Interviewer: A tyrosine stands out at this site, in a lysine-rich loop beside the strands of a bacterial DUF2158 domain-containing protein. The binder is an antibody Fv, numbered sequentially along its heavy chain (HC) and light chain (LC).

The target: MVSKEVYVVGDIVVLRSGGPNMTVNEVITESYKGKDGLCKESYFCQWFVNSRLESGLFSQESLLNMSL

The starting binder: VH: QVQLVQSGAEVKKPGSSVKVSCKASGGSIEDFSIGWVRQAPGQGLEWVGSVFPLDGKTNYARKFQGRVTITADKSSNIAYMELTSLRFEDTAVYYCARRRLPDDDDTDRITFFGFDVWGQGTTVTVSS VL: QSALTQPPSASGSPGQSVTISCTGTYNDVRLGYFLSWYQQHAGKVPKLMIFEATKRPSGVPDRFSGSKSGNTASLTVSGLQAEDEADYYCSSLVSGKGIWVFGGGTKLTVL

Predicted complex (target, then binder):
């Protein structure tokens, strides 16, 4: 069973470990093998620290959806 | 140690097809992706497409879309590239190369690798 | 479509440092995650020198270093040696749909 993308561009997410809310900017569909053996997607996210725009590439498993 | 061995040189007529094989040893092709990169005489490297045997996805460069089919046979550990409707400008050396699957190292980030193992290349000559 | 621009040639004397640039068509912050450098000697297969813009695979000497600023990645070869004479290509994933491109290549000449 192949996992599909969980988040879409524009979603607001946060790392499970904490930190700022981030916006999903791009879904990276070059899959990786998750810890559960299923194919997962990764997400390119952006956020601000003060006035500085930051970005990062995060695993599906590291994110929580913060959209209400 | 992963190695990639490709099929031998091909001479083809315009309008025909070629199918190049890439056999992996020292590892299973389902543990990485296979990319195909060509180099015309005196020219630079050009990505053709890739296959991810883990989930079966294929991706092709726009200029080859509709003429290329890339496949993988996990049981034989062989990847294939088939290029149809051959033209003179398809004359090139065709390489297969592997890229390790993105690494989920139990942190919040993913590492994306480059093509670190290359086959020896297969010369395809399109001539009348 | 997305392109990576490299100078067609570069040169230096033995012992010097040479930097080869690879510039995207616009500010693409993804270069820091997907950019690779390859070395190709005449008649040989390419060899991966740098991945993820700055990381060296095992077996690549530390005189090869990669960096990134904005939409430009750079390969620096320090302590230039005769065997460094080769073609150098950058490459990057330019679409989340798994589309890769290569730069046009830079011929490095050791004088």
């Amino acid at each position: 069973m192949v996992s599909k993308e969980v988040y879409v561009v524009g979603d607001i997410v946060v790392l499970r470990s904490g930190g700022p809310n981030m916006t999903v900017n791009e879904v990276i569909t070059e899959s990786y093998k998750g810890k559960d053996g299923l194919c997962k997607e990764s997400y390119f996210c952006q956020w601000f620290v003060n006035s500085r725009l930051e970005s990062g590439l995060f695993s599906q498993e590291s994110l929580l959806n913060m959209s209400l | 140690q992963v190695q990639l061995v490709q099929s031998g040189a091909e001479v083809k007529k315009p309008g025909s097809s070629v199918k190049v094989s890439c056999k992996a040893s020292g590892g299973s092709i389902e543990d990485f992706s296979i990319g195909w990169v060509r180099q015309a005489p005196g020219q630079g490297l050009e990505w053709v497409g890739s296959v991810f045997p883990l989930d079966g996805k294929t991706n092709y460069a726009r200029k080859f879309q509709g003429r290329v089919t890339i496949t993988a046979d996990k049981s034989s550990n062989i990847a294939y590239m088939e290029l149809t409707s051959l033209r003179f400008e398809d004359t090139a050396v065709y390489y297969c190369a592997r890229r390790r699957l993105p690494d989920d190292d139990d942190t919040d980030r993913i590492t994306f690798f480059g093509f670190d193992v290359w086959g020896q290349g297969t010369t395809v000559t399109v001539s009348s | 479509q997305s392109a990576l621009t490299q100078p067609p040639s570069a040169s230096g004397s033995p012992g010097q440092s040479v930097t080869i640039s690879c510039t995207g068509t616009y500010n693409d912050v993804r270069l820091g995650y997907f950019l690779s450098w390859y070395q190709q000697h005449a008649g040989k297969v390419p060899k991966l020198m740098i991945f993820e813009a700055t990381k060296r695979p095992s077996g690549v000497p530390d005189r090869f270093s990669g960096s990134k600023s904005g939409n430009t990645a750079s390969l620096t070869v320090s302590g230039l040696q005769a065997e460094d004479e080769a073609d150098y290509y950058c490459s990057s994933l330019v679409s989340g749909k798994g589309i890769w491109v290569f730069g046009g290549g830079t011929k490095l000449t050791v004088l």

Designer: Every structure and binding outcome here is computed, not measured.

Interviewer: In CDR-H3, HC Asp108 rests against target Leu15 and Phe58, and HC Ile110 against target Tyr32 and Ser59. Are glycine in place of Asp108 and leucine in place of Ile110 likely to harm binding?

Designer: No, they are predicted to help, and this candidate becomes the reference. Leu110 nestles among target Tyr32, Leu57, Phe58 and Ser59. Backbone hydrogen bonds join it to Leu57 and Gly108 to Ser59. The loop probably fits the strand better, though neither mutation can take sole credit.

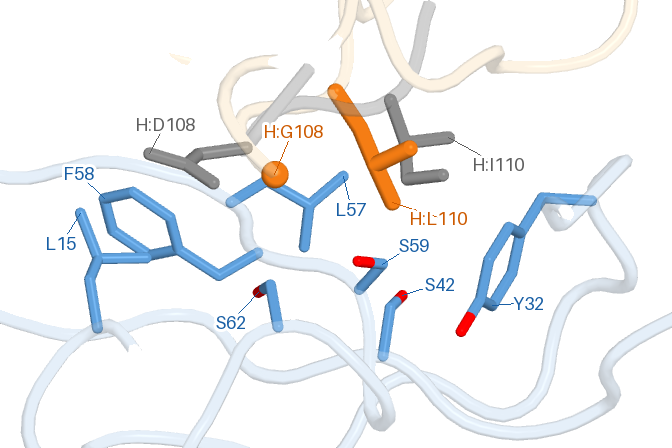
HC Ile110Leu and Asp108Gly near target Tyr32, Leu57 and Ser59, with old side chains gray, new ones orange and target residues blue. Throughout, dashed lines are the polar contacts of just the one model drawn; the text goes by what most predictions agree on, which may be fewer bonds.

Interviewer: How does phenylalanine in place of that nestled HC Leu110 affect recognition?

Designer: Predicted recognition suffers badly. The ring keeps leucine's contacts and adds target Ser42, so the contacts don't explain the loss. Its shape may fit poorly.

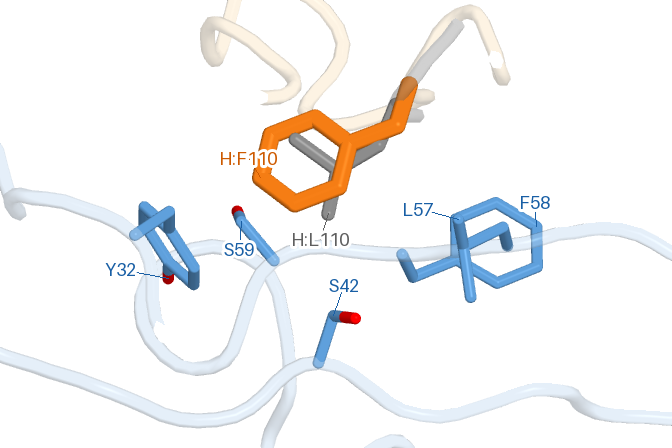
HC Leu110Phe near target Tyr32, Ser42 and Leu57.

Interviewer: HC Asp31 pairs with target Lys33, while HC Gly108, Leu110 and Phe112 meet the target's Leu57–Ser59 strand. Tighter or looser with leucine in place of Asp31 and Phe112, and lysine in place of Gly108 and Leu110?

Designer: Far looser in the prediction, with no dependable bound arrangement. Losing a salt bridge and putting charge on a greasy patch could both contribute.

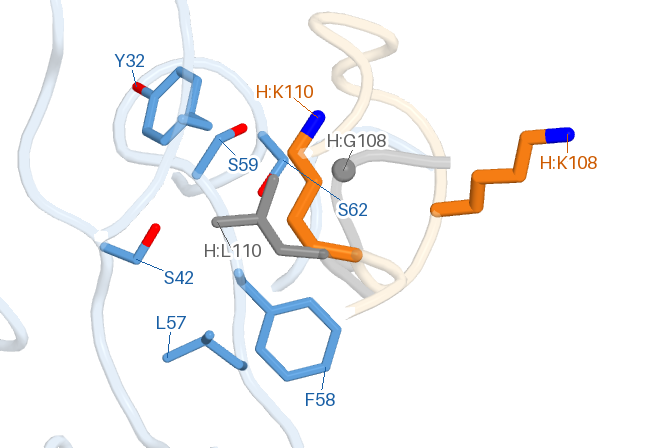
HC Leu110Lys and Gly108Lys near target Tyr32, Leu57 and Ser59.

Interviewer: HC Leu101 grazes target Ser31 and Lys33. Is tyrosine in its place likely to be harmful?

Designer: Yes, likely harmful. Tyrosine leans on Lys33, but neighbouring HC Pro102 loses its backbone bond to that residue, and HC Leu54 leaves target Leu38. The ring may displace the target's loop.

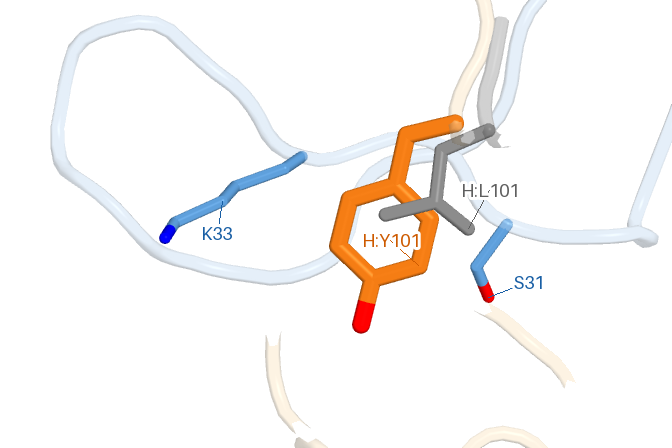
HC Leu101Tyr beside target Ser31 and Lys33.

Interviewer: HC Asp103 brushes target Lys33, and HC Asp106 target Lys35. What about recognition with histidine in place of Asp103 and glutamate in place of Asp106?

Designer: It is expected to suffer. Neither holds a lasting contact, and HC Pro102 and Arg109 lose hydrogen bonds to the target. The aspartates may help position CDR-H3 near the lysines.

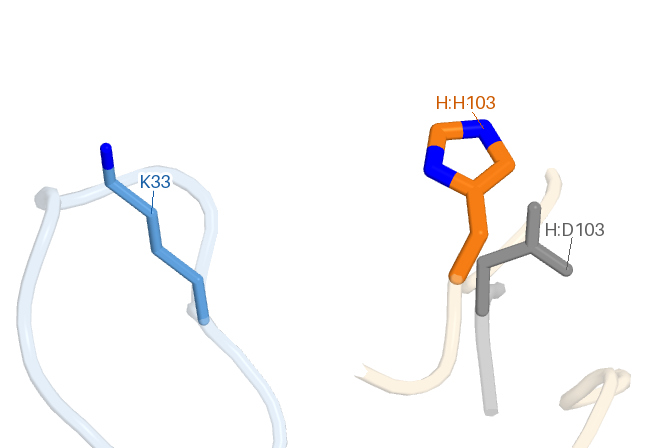
HC Asp103His near target Lys33.

Interviewer: LC Tyr33 lies over target Phe44, Gly56 and Leu57, hydrogen bonding to Leu57's backbone. Tighter or looser with lysine in its place?

Designer: Much looser, as modelled. Only the Leu57 contact survives. A flexible, charged chain probably cannot cover this nonpolar surface as a ring does.

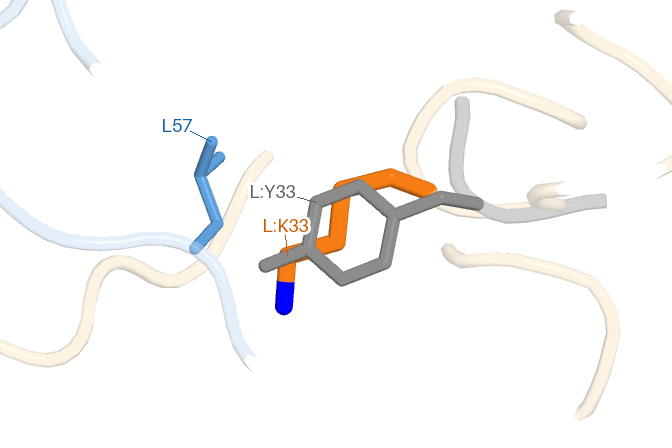
LC Tyr33Lys near target Leu57, with the old binder laid onto the new pose.

Interviewer: HC Phe52 touches target Ser31, HC Leu110 sits by target Tyr32, LC Phe34 meets target Ile28, and LC Ser95 skims target Glu26. Are leucine in place of Phe52, asparagine in place of Leu110, tyrosine in place of Phe34 and phenylalanine in place of Ser95 likely to be harmful?

Designer: Yes, severely, the prediction says. The binder shifts. Leu52, Tyr34 and Phe95 find contacts, but Asn110 keeps none, and HC Gly108 and Arg109 release the target strand. That detachment may outweigh the gains, though no single mutation can be blamed.

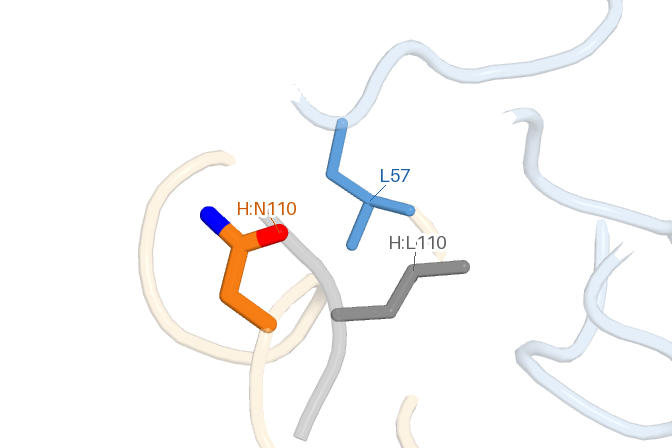
HC Leu110Asn near target Leu57, with the old binder laid onto the new pose.

Interviewer: HC Asp55, in CDR-H2, has no stable contact in the reference. How does tyrosine in its place affect recognition?

Designer: Computed recognition declines. Tyrosine hydrogen bonds to the backbone of target Gly37, Leu38 and Cys39, but HC Asp31 and Pro102 lose their bonds to target Lys33. Gripping one end of this loop seems to cost the other.

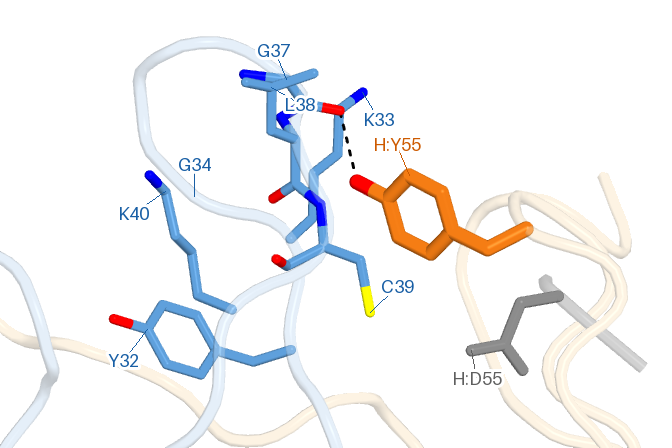
HC Asp55Tyr near target Gly37, Leu38 and Cys39.

Interviewer: Tighter or looser with glycine in place of HC Leu110, the residue between target Tyr32 and Leu57?

Designer: Predicted binding is far looser. Glycine hardly reaches Leu57, and their backbone bond disappears. The side chain probably both fills space and steadies the loop.

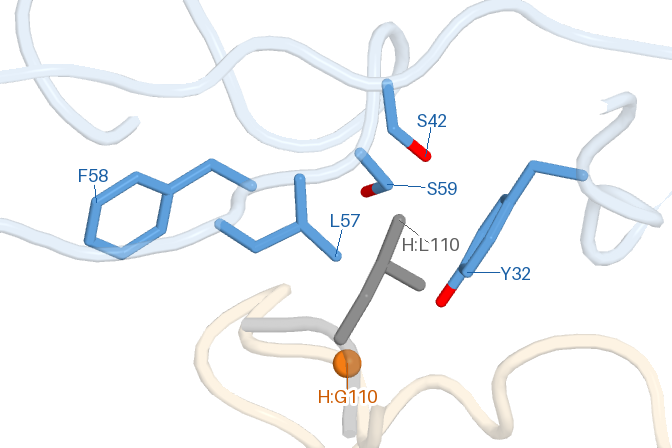
HC Leu110Gly near target Tyr32, Leu57 and Phe58.

Interviewer: HC Leu54 touches target Leu38, HC Leu101 grazes target Lys33, and HC Gly108 and Leu110 hold the target strand. Are aspartate in place of Leu54, glutamine in place of Leu101, tryptophan in place of Gly108 and phenylalanine in place of Leu110 likely to be harmful?

Designer: Yes, likely very harmful. No credible complex emerges. Phe110 fares badly alone, and tryptophan may add crowding.

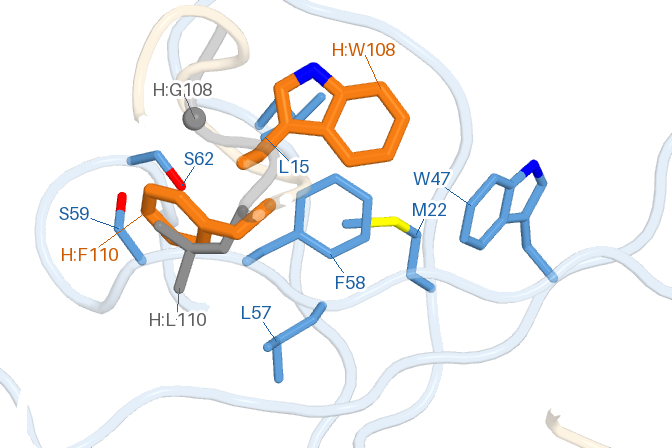
HC Leu110Phe and Gly108Trp laid onto the earlier pose, near target Leu15, Leu57 and Phe58.

Interviewer: HC Asp103 brushes target Lys33, and the backbone of LC Gly96 bonds to target Glu26 and Thr29. What happens to recognition with asparagine in place of Asp103 and leucine in place of Gly96?

Designer: It drops sharply in the model. Asn103 has no persistent contact. Leu96 presses against Glu26, and only one Thr29 bond remains. Bulk may hinder this close backbone approach, but the lost charge could matter too.

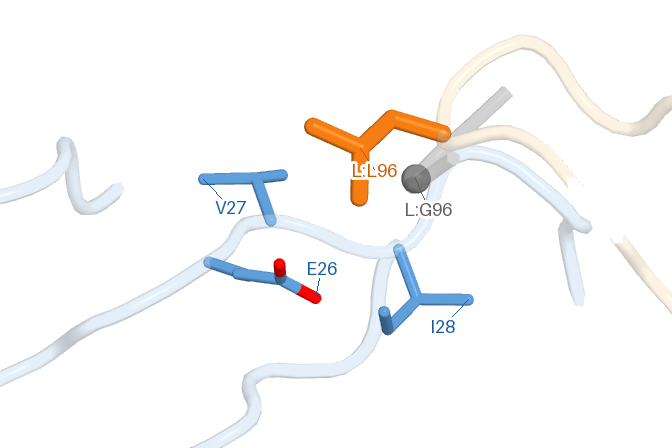
LC Gly96Leu beside target Glu26, Val27 and Ile28.

Interviewer: Tighter or looser with serine in place of HC Leu110, which spans target Tyr32 and the strand?

Designer: Looser, by prediction. Serine keeps the Leu57 contacts and bonds to target Ser59's backbone, but gives up Tyr32 and Phe58. A hydrogen bond apparently cannot replace leucine's nonpolar fit.

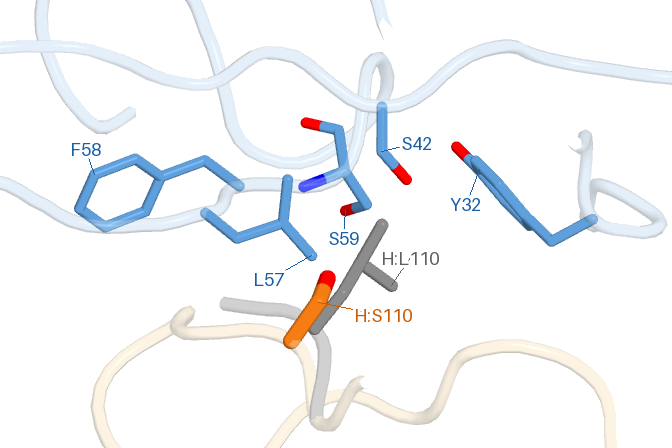
HC Leu110Ser near target Tyr32, Leu57 and Ser59.

Interviewer: LC Leu31, in CDR-L1, makes no lasting target contact. Is asparagine in its place likely to be harmful?

Designer: No, likely beneficial, and this becomes the reference. Asparagine makes no lasting contact either, and LC Arg30 leaves target Glu26 and Phe44, so the contacts don't account for the gain.

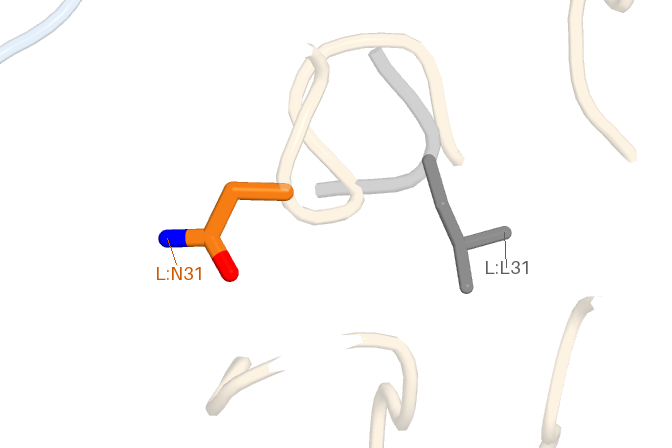
LC Leu31Asn, with the old binder laid onto the new pose and no target residue close enough to draw.

Interviewer: HC Ser33 has no consistent target contact. How does recognition respond to asparagine in its place?

Designer: It is predicted to worsen. Asparagine just brushes target Glu30, which offers little explanation.

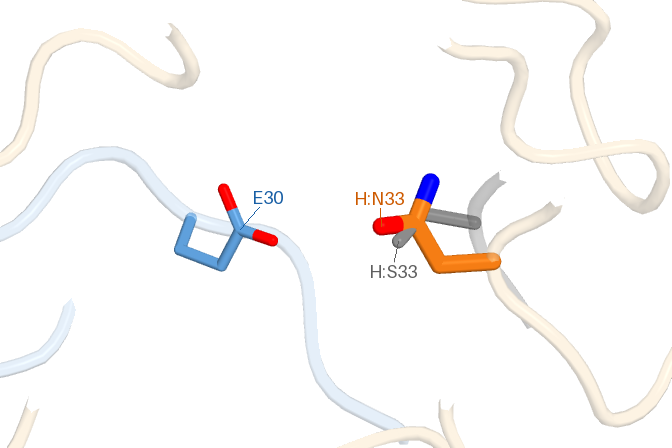
HC Ser33Asn near target Glu30.

Interviewer: HC Phe112 rests on target Leu57. Tighter or looser with valine in its place?

Designer: Looser, in the model. Valine scarcely reaches Leu57, although LC Phe34 now touches it. The shorter side chain probably leaves that leucine less well covered.

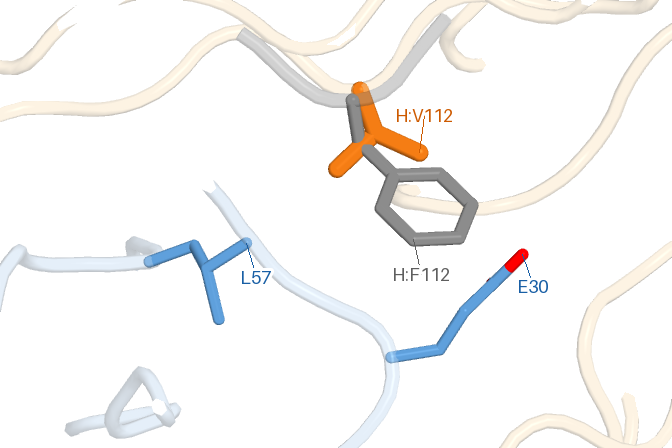
HC Phe112Val near target Glu30 and Leu57.

Interviewer: LC Leu93 skims target Ile28, while HC Ser33, LC Leu35 and LC Pro57 have no regular contact. Are histidine in place of Leu93 and Pro57, asparagine in place of Ser33 and alanine in place of Leu35 likely to be harmful?

Designer: No, likely beneficial, and all four enter the reference. His93 settles against Ile28, the other three remain out of contact, and LC Gly96 loses a bond to target Thr29. The ring may help, but it isn't tested separately. Asn33 is unfavorable alone, so it is either offset or behaves differently here.

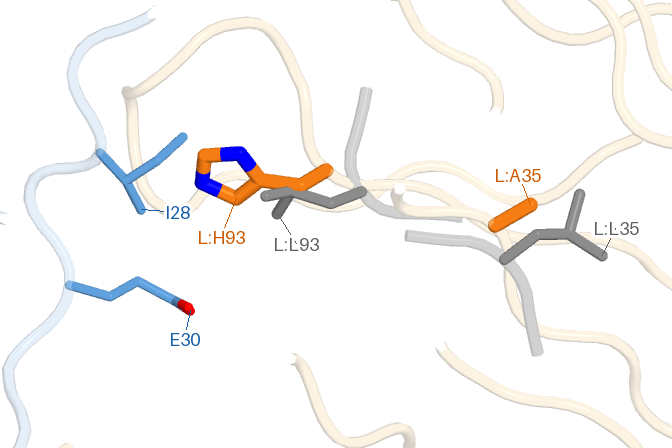
LC Leu93His and Leu35Ala near target Ile28 and Glu30.

Interviewer: LC Thr54 stays clear of the target, and LC Trp100 grazes target Glu30. How do serine in place of Thr54 and tyrosine in place of Trp100 affect recognition?

Designer: Predicted recognition looks essentially the same, so the reference stands. Ser54 stays clear, Tyr100 hydrogen bonds to Glu30, and LC His93 to target Glu26. Such bonds may merely replace ones made with water.

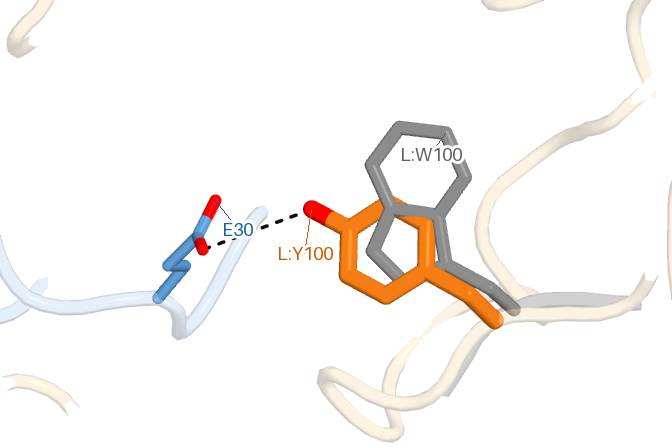
LC Trp100Tyr near target Glu30.

Interviewer: Which design comes out best?

Designer: The one carrying HC Asn33, Gly108 and Leu110 with LC Asn31, Ala35, His57 and His93. It is predicted to bind far better than the start, with a confidently modelled interface.

Its sequence: VH: QVQLVQSGAEVKKPGSSVKVSCKASGGSIEDFNIGWVRQAPGQGLEWVGSVFPLDGKTNYARKFQGRVTITADKSSNIAYMELTSLRFEDTAVYYCARRRLPDDDDTGRLTFFGFDVWGQGTTVTVSS VL: QSALTQPPSASGSPGQSVTISCTGTYNDVRNGYFASWYQQHAGKVPKLMIFEATKRHSGVPDRFSGSKSGNTASLTVSGLQAEDEADYYCSSHVSGKGIWVFGGGTKLTVL

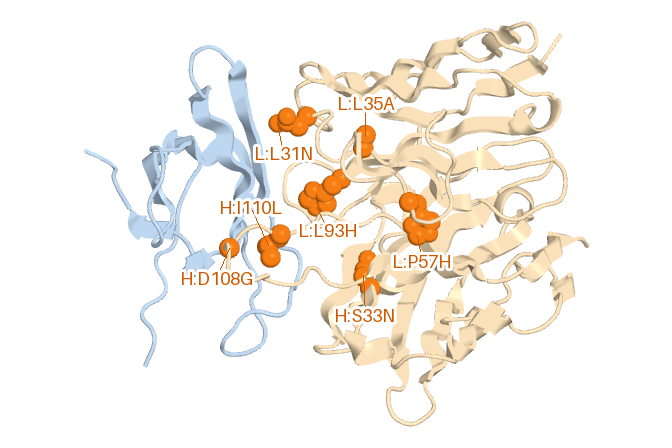
The final complex, target pale blue and binder pale orange, with side chains that differ from the start as orange spheres.

Interviewer: What does this target want from a binder?

Designer: The predictions favor leucine at HC 110, between target Tyr32 and the Leu57–Ser59 strand, with HC Gly108 alongside and both bonding to the strand's backbone. They favor aromatic cover from HC Phe112 on target Leu57 and LC Tyr33 on target Phe44, with LC Phe34 and His93 against target Ile28.

Around that core, the best model pairs HC Asp31, Asp55 and Asp106 with target Lys33, Lys40 and Lys35, and HC Arg99 with target Glu30. It keeps LC Gly96 close to target Thr29.

The predictions argue against a ring or a small side chain at HC 110, lysine at LC 33, and tyrosine at HC 55 or 101, where new contacts come at the cost of existing bonds to target Lys33.